Client: The target is a thioredoxin-like fold domain-containing protein from Hyphomicrobiales: MPLLLSLPAFAAELVMYTRNGCPFCLRFEREVAPVYAKTREGKAAPLRRIDLPAGGVRGEGLREPVIATPTFVLVEEGEEVGRITGYLNDDMFWGLLGRLVAVIETPDQVQRSGTQTQ

The starting nanobody, numbered sequentially, is: QVQLVESGGGLVQAGDSLRLSCAASGRTPSDYMDGWFRQALGKEREFVAVIIPPFGADYYTDSVKGRFTISRDNAKNTVYLQMNSLKPEDTAVYYCARFLLSYVSFSGFGDNHSYWGQGTQVTVSS

A model of the two together, with the target as the first chain:
């Protein structure tokens, strides 16, 4: 008799490399962070913050070093899918992130439905 | 390989309009976006506007919102920047860029994940 298994949600996260006092990091924290976890994108890729050391980071799962703040790296199952280096405003952030999240849902092509689903 | 060629720059007076064009040729990876950057004398290259296929969502730096409009003609593989109500602080070399969607950067420097034109000068006199 087969065991009924619960399928997990997306195993993705958005890693924000940040630094204390970084002006655009503070703008992100004011404009996006308060609502992020409540959004479809935030549920699909929960936000995790990492303080960026002075020399940057290079590591397993990153396609290239991270040397600037803020840098947002979309990671799926421990591997970088893509990144956004910099932050200008919330409209642009949501547009870019939405496109990246859609790539992990449909890897060959981005297809927009009427509503974003997991 | 993608080649990007800007045109439409020139000398204009404050309050005038200009339309920049960026013709793309060659093959592009499937997931990309097009943008405009500018570099004023003695300053770092800065982001101006971006348009994201397939639906054409567009975004702007704060200083040009309401004055500049980015658009794309897919049949001509050309992206445009309509610049209205030009101000002296808009004086710069304007660069067209194409980025792989997974590697967006607002630093303005080219890398193996982006393609850039050679730029077109826009000068706005008061």
């Amino acid at each position: 008799m087969p065991l009924l298994l619960s399928l997990p949600a997306f195993a993705a996260e958005l890693v924000m490399y940040t630094r204390n006092g970084c002006p655009f990091c503070l703008r992100f924290e004011r404009e996006v962070a308060p609502v992020y976890a409540k959004t479809r994108e935030g549920k699909a890729a929960p936000l995790r913050r990492i303080d960026l050391p002075a020399g940057g980071v290079r590591g397993e799962g990153l396609r290239e070093p991270v040397i600037a703040t803020p840098t947002f790296v979309l990671v799926e199952e421990g591997e970088e899918v893509g990144r956004i280096t910099g932050y200008l405003n919330d409209d642009m952030f949501w547009g870019l992130l939405g496109r990246l999240v859609a790539v992990i849902e449909t890897p060959d092509q981005v297809q927009r439905s009427g509503t974003q689903t997991q | 390989q993608v080649q990007l060629v800007e045109s439409g720059g020139g000398l204009v007076q404050a309050g005038d309009s200009l339309r920049l064009s960026c013709a793309a040729s060659g093959r592009t990876p499937s997931d990309y976006m097009d943008g405009w950057f500018r570099q004023a004398l003695g300053k770092e290259r800065e982001f101006v506007a971006v348009i994201i296929p397939p639906f054409g969502a567009d975004y702007y730096t704060d200083s040009v919102k309401g004055r500049f409009t980015i658009s794309r003609d897919n049949a001509k593989n050309t992206v445009y920047l309509q610049m209205n109500s030009l101000k002296p602080e808009d004086t710069a070399v304007y660069y067209c860029a194409r980025f792989l969607l997974s590697y967006v950067s607002f630093s303005g420097f080219g890398d193996n994940h982006s393609y850039w034109g050679q730029g077109t000068q826009v000068t706005v006199s008061s």

How does it sit?

Consultant: Structures and effects on binding are all computed here, not measured. The binder's CDR3 pairs backbone to backbone with the target strand at Arg83 and Thr85. Binder Met33, Phe47, Ile52, Tyr59 and Phe106 cover a patch around target Leu88, Met92 and Leu96, while framework Asp62 forms a salt bridge with target Arg27. This design is our first template.

Client: Replacements are always in the binder, and their partners in the target. Round one has proline 54 to glycine, tyrosine 59 to methionine and serine 102 to tyrosine. Pro54 grazes Arg99, Tyr59 lies against Asp91 and Met92, and Ser102 pairs with Arg83's backbone.

Consultant: Predicted binding is reduced, so the template stays. No reliable pose emerges to show why.

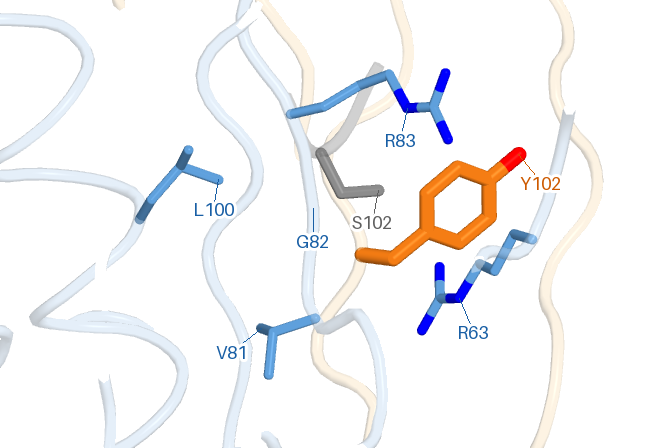
Serine 102 to tyrosine, overlaid on the template near target Arg63 and Arg83, with the old side chain gray, the new orange and target residues blue. Dashes in these pictures mark polar contacts in a single prediction; the text counts only contacts that most of the models share.

Client: What about serine 30 to asparagine, isoleucine 52 to valine and serine 105 to asparagine? Ser30 has no steady partner, Ile52 touches Leu96 and Arg99, and Ser105 brushes Thr85.

Consultant: The modelled interaction gets stronger, making this the template. Asn30 stays free, Val52 keeps only Arg99, Asn105 settles against Thr85, and binder Phe106 reaches Ile84. Closer packing along the strand may help, but no replacement is isolated.

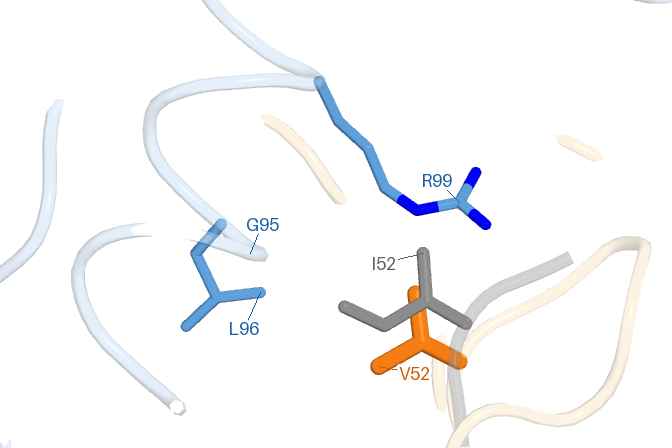
Isoleucine 52 to valine, beside target Gly95, Leu96 and Arg99.

Client: Next comes phenylalanine 55 to aspartate, at a CDR2 position without lasting contact.

Consultant: It is predicted to be beneficial and is kept. Asp55 forms a salt bridge with Arg99, and binder Ser102 gains a hydrogen bond to Arg63. An idle ring becomes a complementary charge, which probably explains the gain.

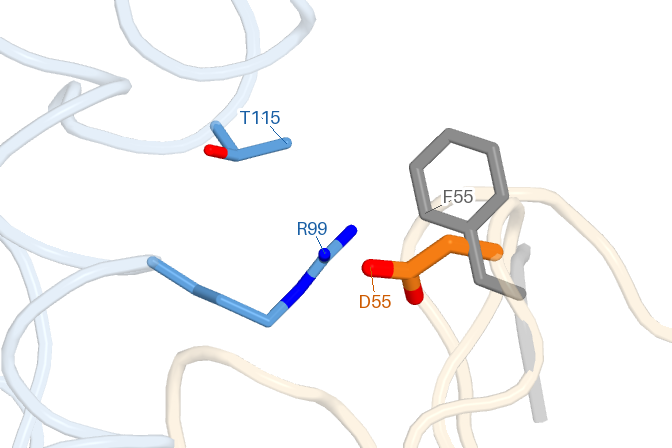
Phenylalanine 55 to aspartate, with target Arg99 and Thr115.

Client: And serine 102 to tyrosine, tyrosine 103 to tryptophan and valine 104 to glutamate? Ser102 bonds to Arg63 and Arg83, and Tyr103 rests on Glu64 and Arg83. Val104 pairs with the strand and touches Ile84 and Leu96.

Consultant: This is predicted to bind far worse and is dropped. Without a trustworthy pose, crowding or a charge against hydrophobic residues can only be suspected.

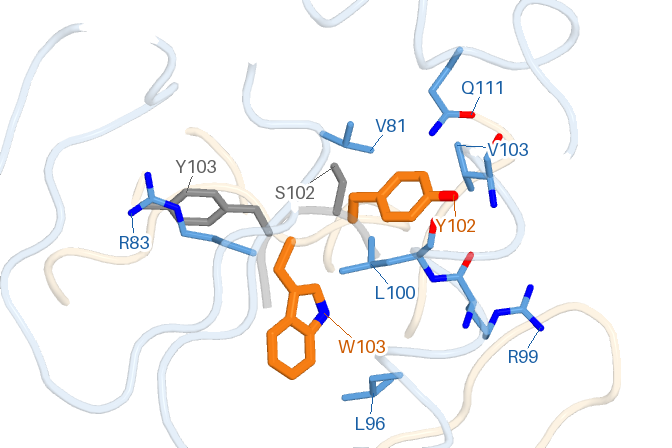
Serine 102 to tyrosine and tyrosine 103 to tryptophan, overlaid on the template near target Arg83 and Leu100.

Client: Now phenylalanine 106 to leucine. Phe106 pairs with Thr85's backbone and contacts Ile84, Gly86, Leu88, Met92 and Leu96.

Consultant: Predicted binding is improved, and the template takes Leu106. It keeps those contacts except Ile84. A smaller hydrophobic side chain may fit more comfortably, though the contacts alone don't explain the gain.

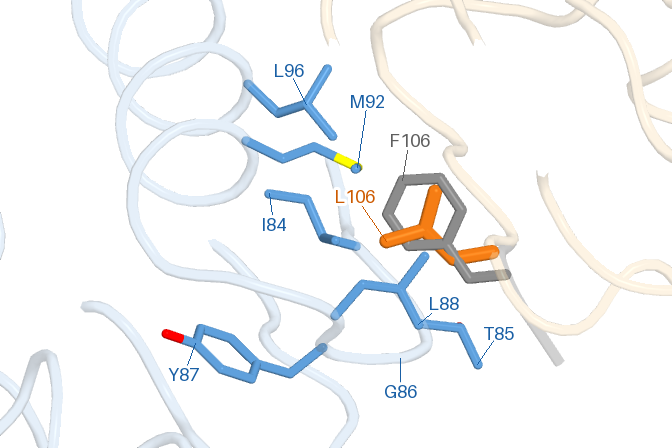
Phenylalanine 106 to leucine, among target Ile84, Leu88, Met92 and Leu96.

Client: How about aspartate 31 to asparagine, serine 107 to asparagine and glycine 110 to proline? Only Ser107 reaches the target, grazing Thr85.

Consultant: The variant is predicted to bind better, so all three carry forward. Asn107 skims Ala68, Thr85 and Gly86, while the others stay free. Proline might stiffen CDR3, but the contacts leave the cause open.

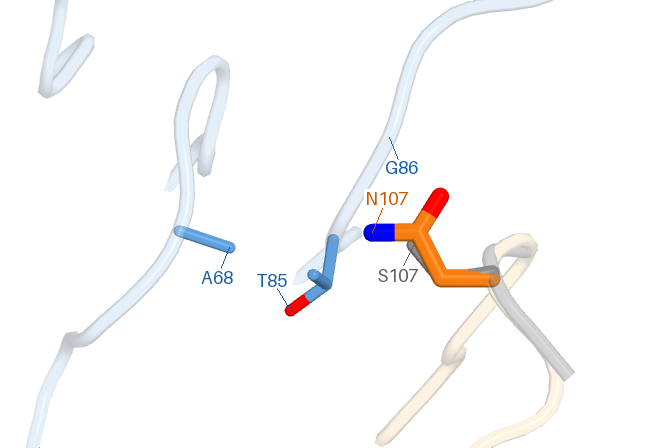
Serine 107 to asparagine, near target Ala68, Thr85 and Gly86.

Client: Then tyrosine 59 to arginine, serine 102 to arginine and tyrosine 103 to phenylalanine? Tyr59 covers Asp91, Met92 and Gly95. Ser102 bonds to Arg63 and Arg83, and Tyr103 touches Glu64 and Arg83.

Consultant: The modelled interaction gets much weaker, and the template stands. Arg59 forms a salt bridge with Asp91, but binder Lys65 loses its own, and binder Tyr60 loses its hydrogen bond to Asn89. Phe103 shifts to Arg63, and Arg102 sits near that same positive residue, so repulsion may contribute.

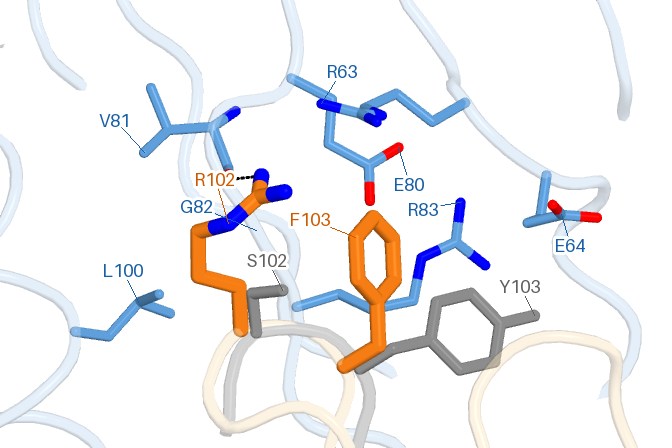
Serine 102 to arginine and tyrosine 103 to phenylalanine, near target Arg63, Glu64 and Arg83.

Client: What of asparagine 30 to arginine, in CDR1, where there is no steady contact?

Consultant: It is predicted to be neutral and isn't adopted. Arg30 only brushes target Val110 and Gly114, apparently too lightly to matter.

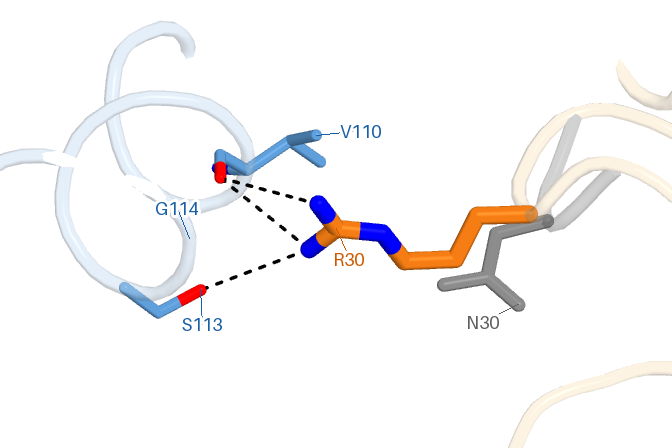
Asparagine 30 to arginine, with target Val110, Ser113 and Gly114.

Client: Consider leucine 106 to glutamate, asparagine 107 to histidine and histidine 113 to valine. Leu106 pairs with Thr85 and meets Gly86, Leu88 and Met92. Asn107 skims the surface nearby, and His113 hydrogen-bonds to Glu64.

Consultant: Predicted binding is sharply reduced, so we keep the template. There is no dependable pose, but glutamate plausibly suits that hydrophobic patch poorly, and valine's side chain cannot hydrogen-bond.

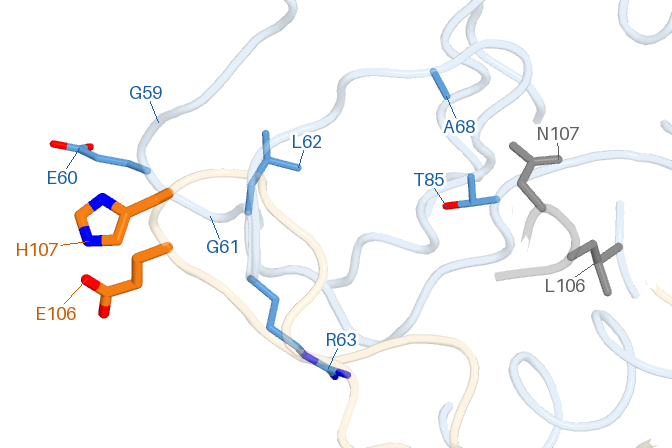
Leucine 106 to glutamate and asparagine 107 to histidine, overlaid on the template near target Arg63, Ala68 and Thr85.

Client: And valine 52 to tryptophan, serine 102 to glutamine and leucine 106 to tryptophan? Val52 touches Arg99, Ser102 bonds to Arg63 and Arg83, and Leu106 lies on Leu88 and Met92.

Consultant: Together they are predicted to be strongly deleterious and are discarded. Trp52 keeps Arg99, Gln102 trades Arg63 for Val81 and Leu100, and Trp106 adds Leu96. However, the pose shifts, breaking the binder's Tyr60 bond to Asn89 and Asp62 bridge to Arg27. The added bulk may displace the framework.

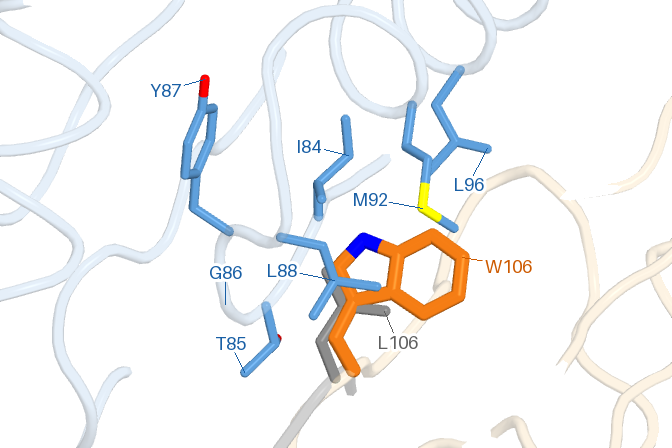
Leucine 106 to tryptophan, among target Leu88, Met92 and Leu96.

Client: Next is proline 29 to glycine, a CDR1 position with no regular partner.

Consultant: Predicted binding is essentially unchanged, and Pro29 stays. Gly29 is equally detached. Binder Ser102 loses its hydrogen bond to Arg63, suggesting that bond is dispensable.

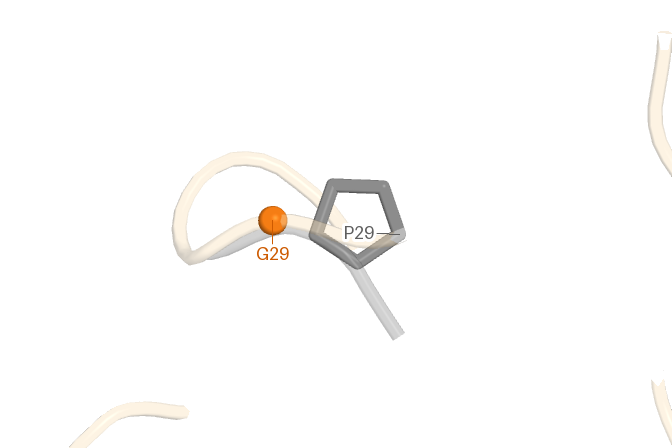
Proline 29 to glycine, with no target residue close enough to draw.

Client: What about tyrosine 59 to lysine, asparagine 105 to glycine and asparagine 107 to alanine? Tyr59 covers Asp91, Met92 and Gly95, Asn105 leans on Thr85, and Asn107 grazes it.

Consultant: That set is predicted to bind much worse and is left behind. No credible pose appears, though losing the ring and loosening CDR3 with glycine are both possible causes.

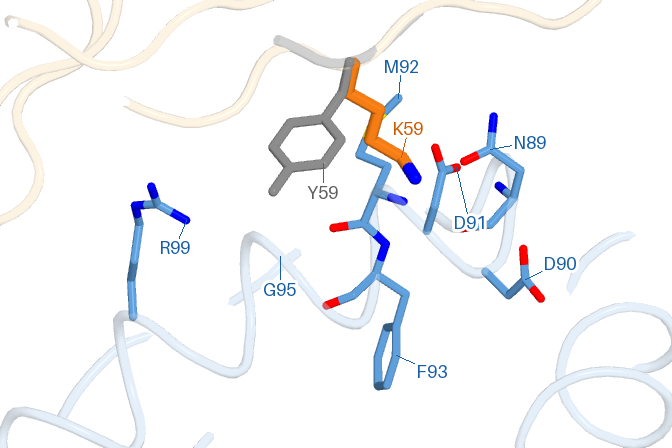
Tyrosine 59 to lysine, overlaid on the template near target Asp91, Met92 and Gly95.

Client: Now proline 53 to alanine, where the proline just reaches Arg99.

Consultant: The modelled interaction holds about level, so the template remains. Ala53 has no steady contact. Elsewhere, binder Tyr59 gains a hydrogen bond to Arg99 and Asn105 leaves Thr85. The proline seems to contribute little.

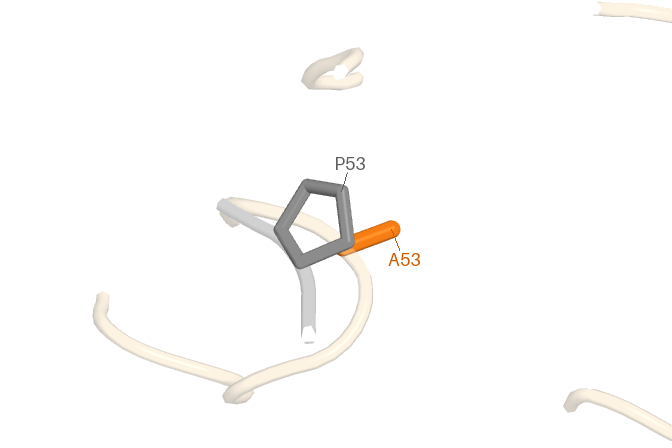
Proline 53 to alanine, with no target residue within drawing range.

Client: Then alanine 57 to aspartate, tyrosine 59 to glutamine and tyrosine 103 to tryptophan? Ala57 brushes Arg99, Tyr59 covers Asp91, Met92 and Gly95, and Tyr103 meets Glu64 and Arg83.

Consultant: Predicted binding is greatly reduced, and none is retained. Asp57 forms no salt bridge, Gln59 loses Gly95, and Trp103 keeps the same partners. Binder Tyr60 and Asp62 release Asn89, and Asp62 also releases Arg27, perhaps because Tyr59 helps seat that stretch.

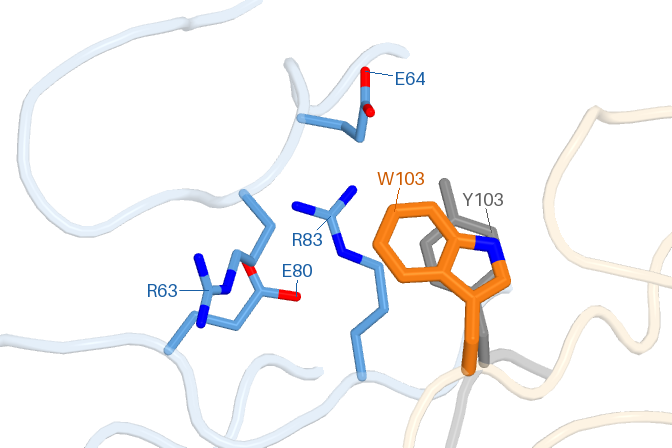
Tyrosine 103 to tryptophan, near target Arg63, Glu64 and Arg83.

Client: How do valine 52 to tryptophan, tyrosine 59 to histidine and serine 102 to tryptophan fare? The old residues touch Arg99, the helix around Met92, and Arg63 and Arg83, respectively.

Consultant: The modelled interaction gets far weaker, leaving the template in place. Trp52 adds Leu96 and Trp102 reaches target Val110 and Gln111, but His59 keeps only Met92. The framework's links to Arg27, Asn89 and Asp91 break, which the new packing apparently cannot offset.

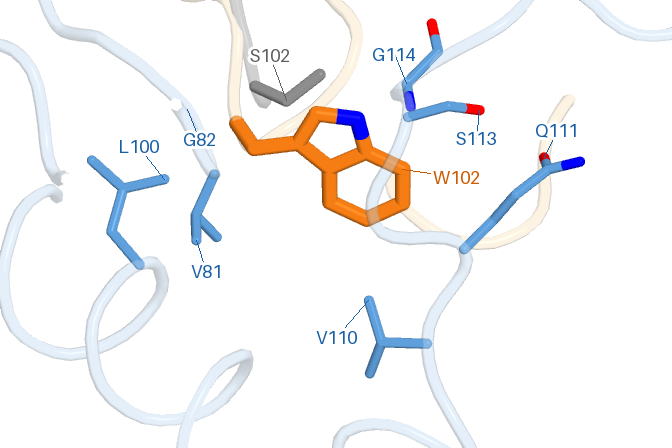
Serine 102 to tryptophan, with target Leu100, Val110 and Gln111.

Client: And valine 52 to isoleucine? The valine rests against Arg99.

Consultant: This is predicted to bind about as well, and Val52 stays. Ile52 also rests on Arg99, so round two's gain may owe more to its other replacements.

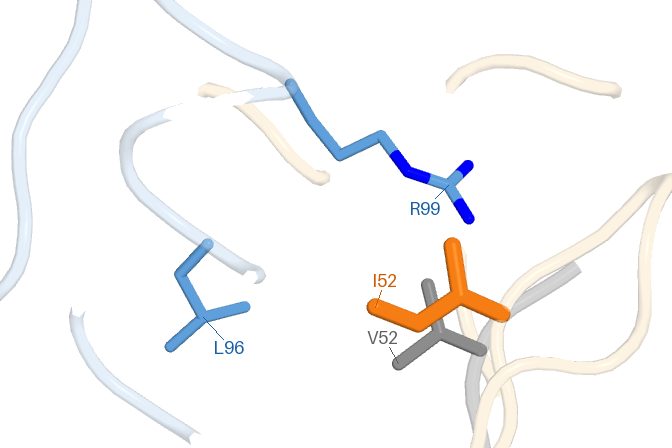
Valine 52 to isoleucine, beside target Leu96 and Arg99.

Client: What about valine 104 to alanine? Val104 pairs with Arg83 and Thr85 and touches Ile84.

Consultant: The replacement is predicted to be neutral and isn't carried forward. Ala104 keeps those contacts, although binder Ser102 loses Arg63 and Asn105 loses Thr85. Backbone pairing probably matters more here than valine's bulk.

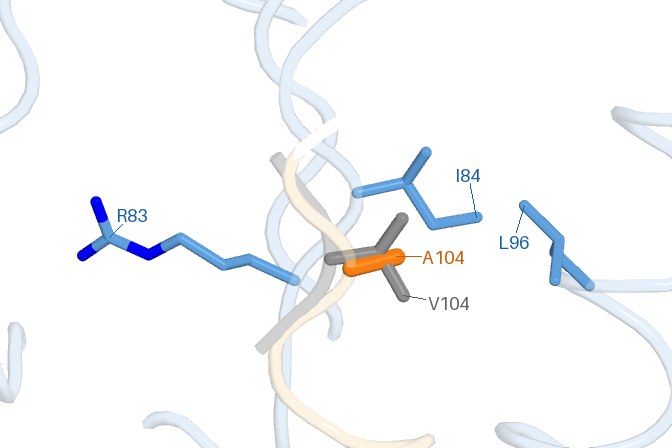
Valine 104 to alanine, near target Arg83, Ile84 and Leu96.

Client: Which design comes out best?

Consultant: The template from round six, carrying Asn30, Asn31, Val52, Asp55, Asn105, Leu106, Asn107 and Pro110. It is predicted to bind far better than the start, with a confidently modelled interface: QVQLVESGGGLVQAGDSLRLSCAASGRTPNNYMDGWFRQALGKEREFVAVIVPPDGADYYTDSVKGRFTISRDNAKNTVYLQMNSLKPEDTAVYYCARFLLSYVNLNGFPDNHSYWGQGTQVTVSS

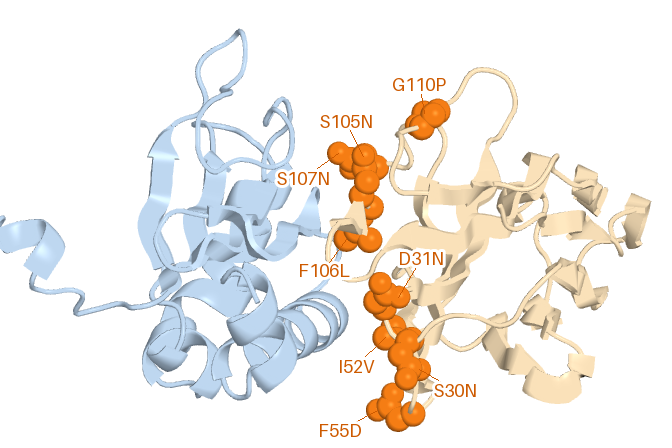
The whole final complex, with the target pale blue, the binder pale orange and side chains differing from the start as orange spheres.

Client: So what does this target want?

Consultant: The predictions favor backbone pairing of binder positions 102, 104 and 106 with target Arg83 and Thr85, with valine or alanine at 104. They favor leucine over phenylalanine at 106, against target Leu88 and Met92, and aspartate at 55, facing target Arg99. Valine and isoleucine both suit 52.

They also favor keeping binder Tyr59, Ser102 and Tyr103, and the framework links from Tyr60, Asp62 and Lys65 to target Asn89, Arg27 and Asp91. They disfavor larger residues at 102, tryptophan at 52 or 106, and glutamate at 104 or 106. These cautions all come from combined replacements, so individual blame remains uncertain.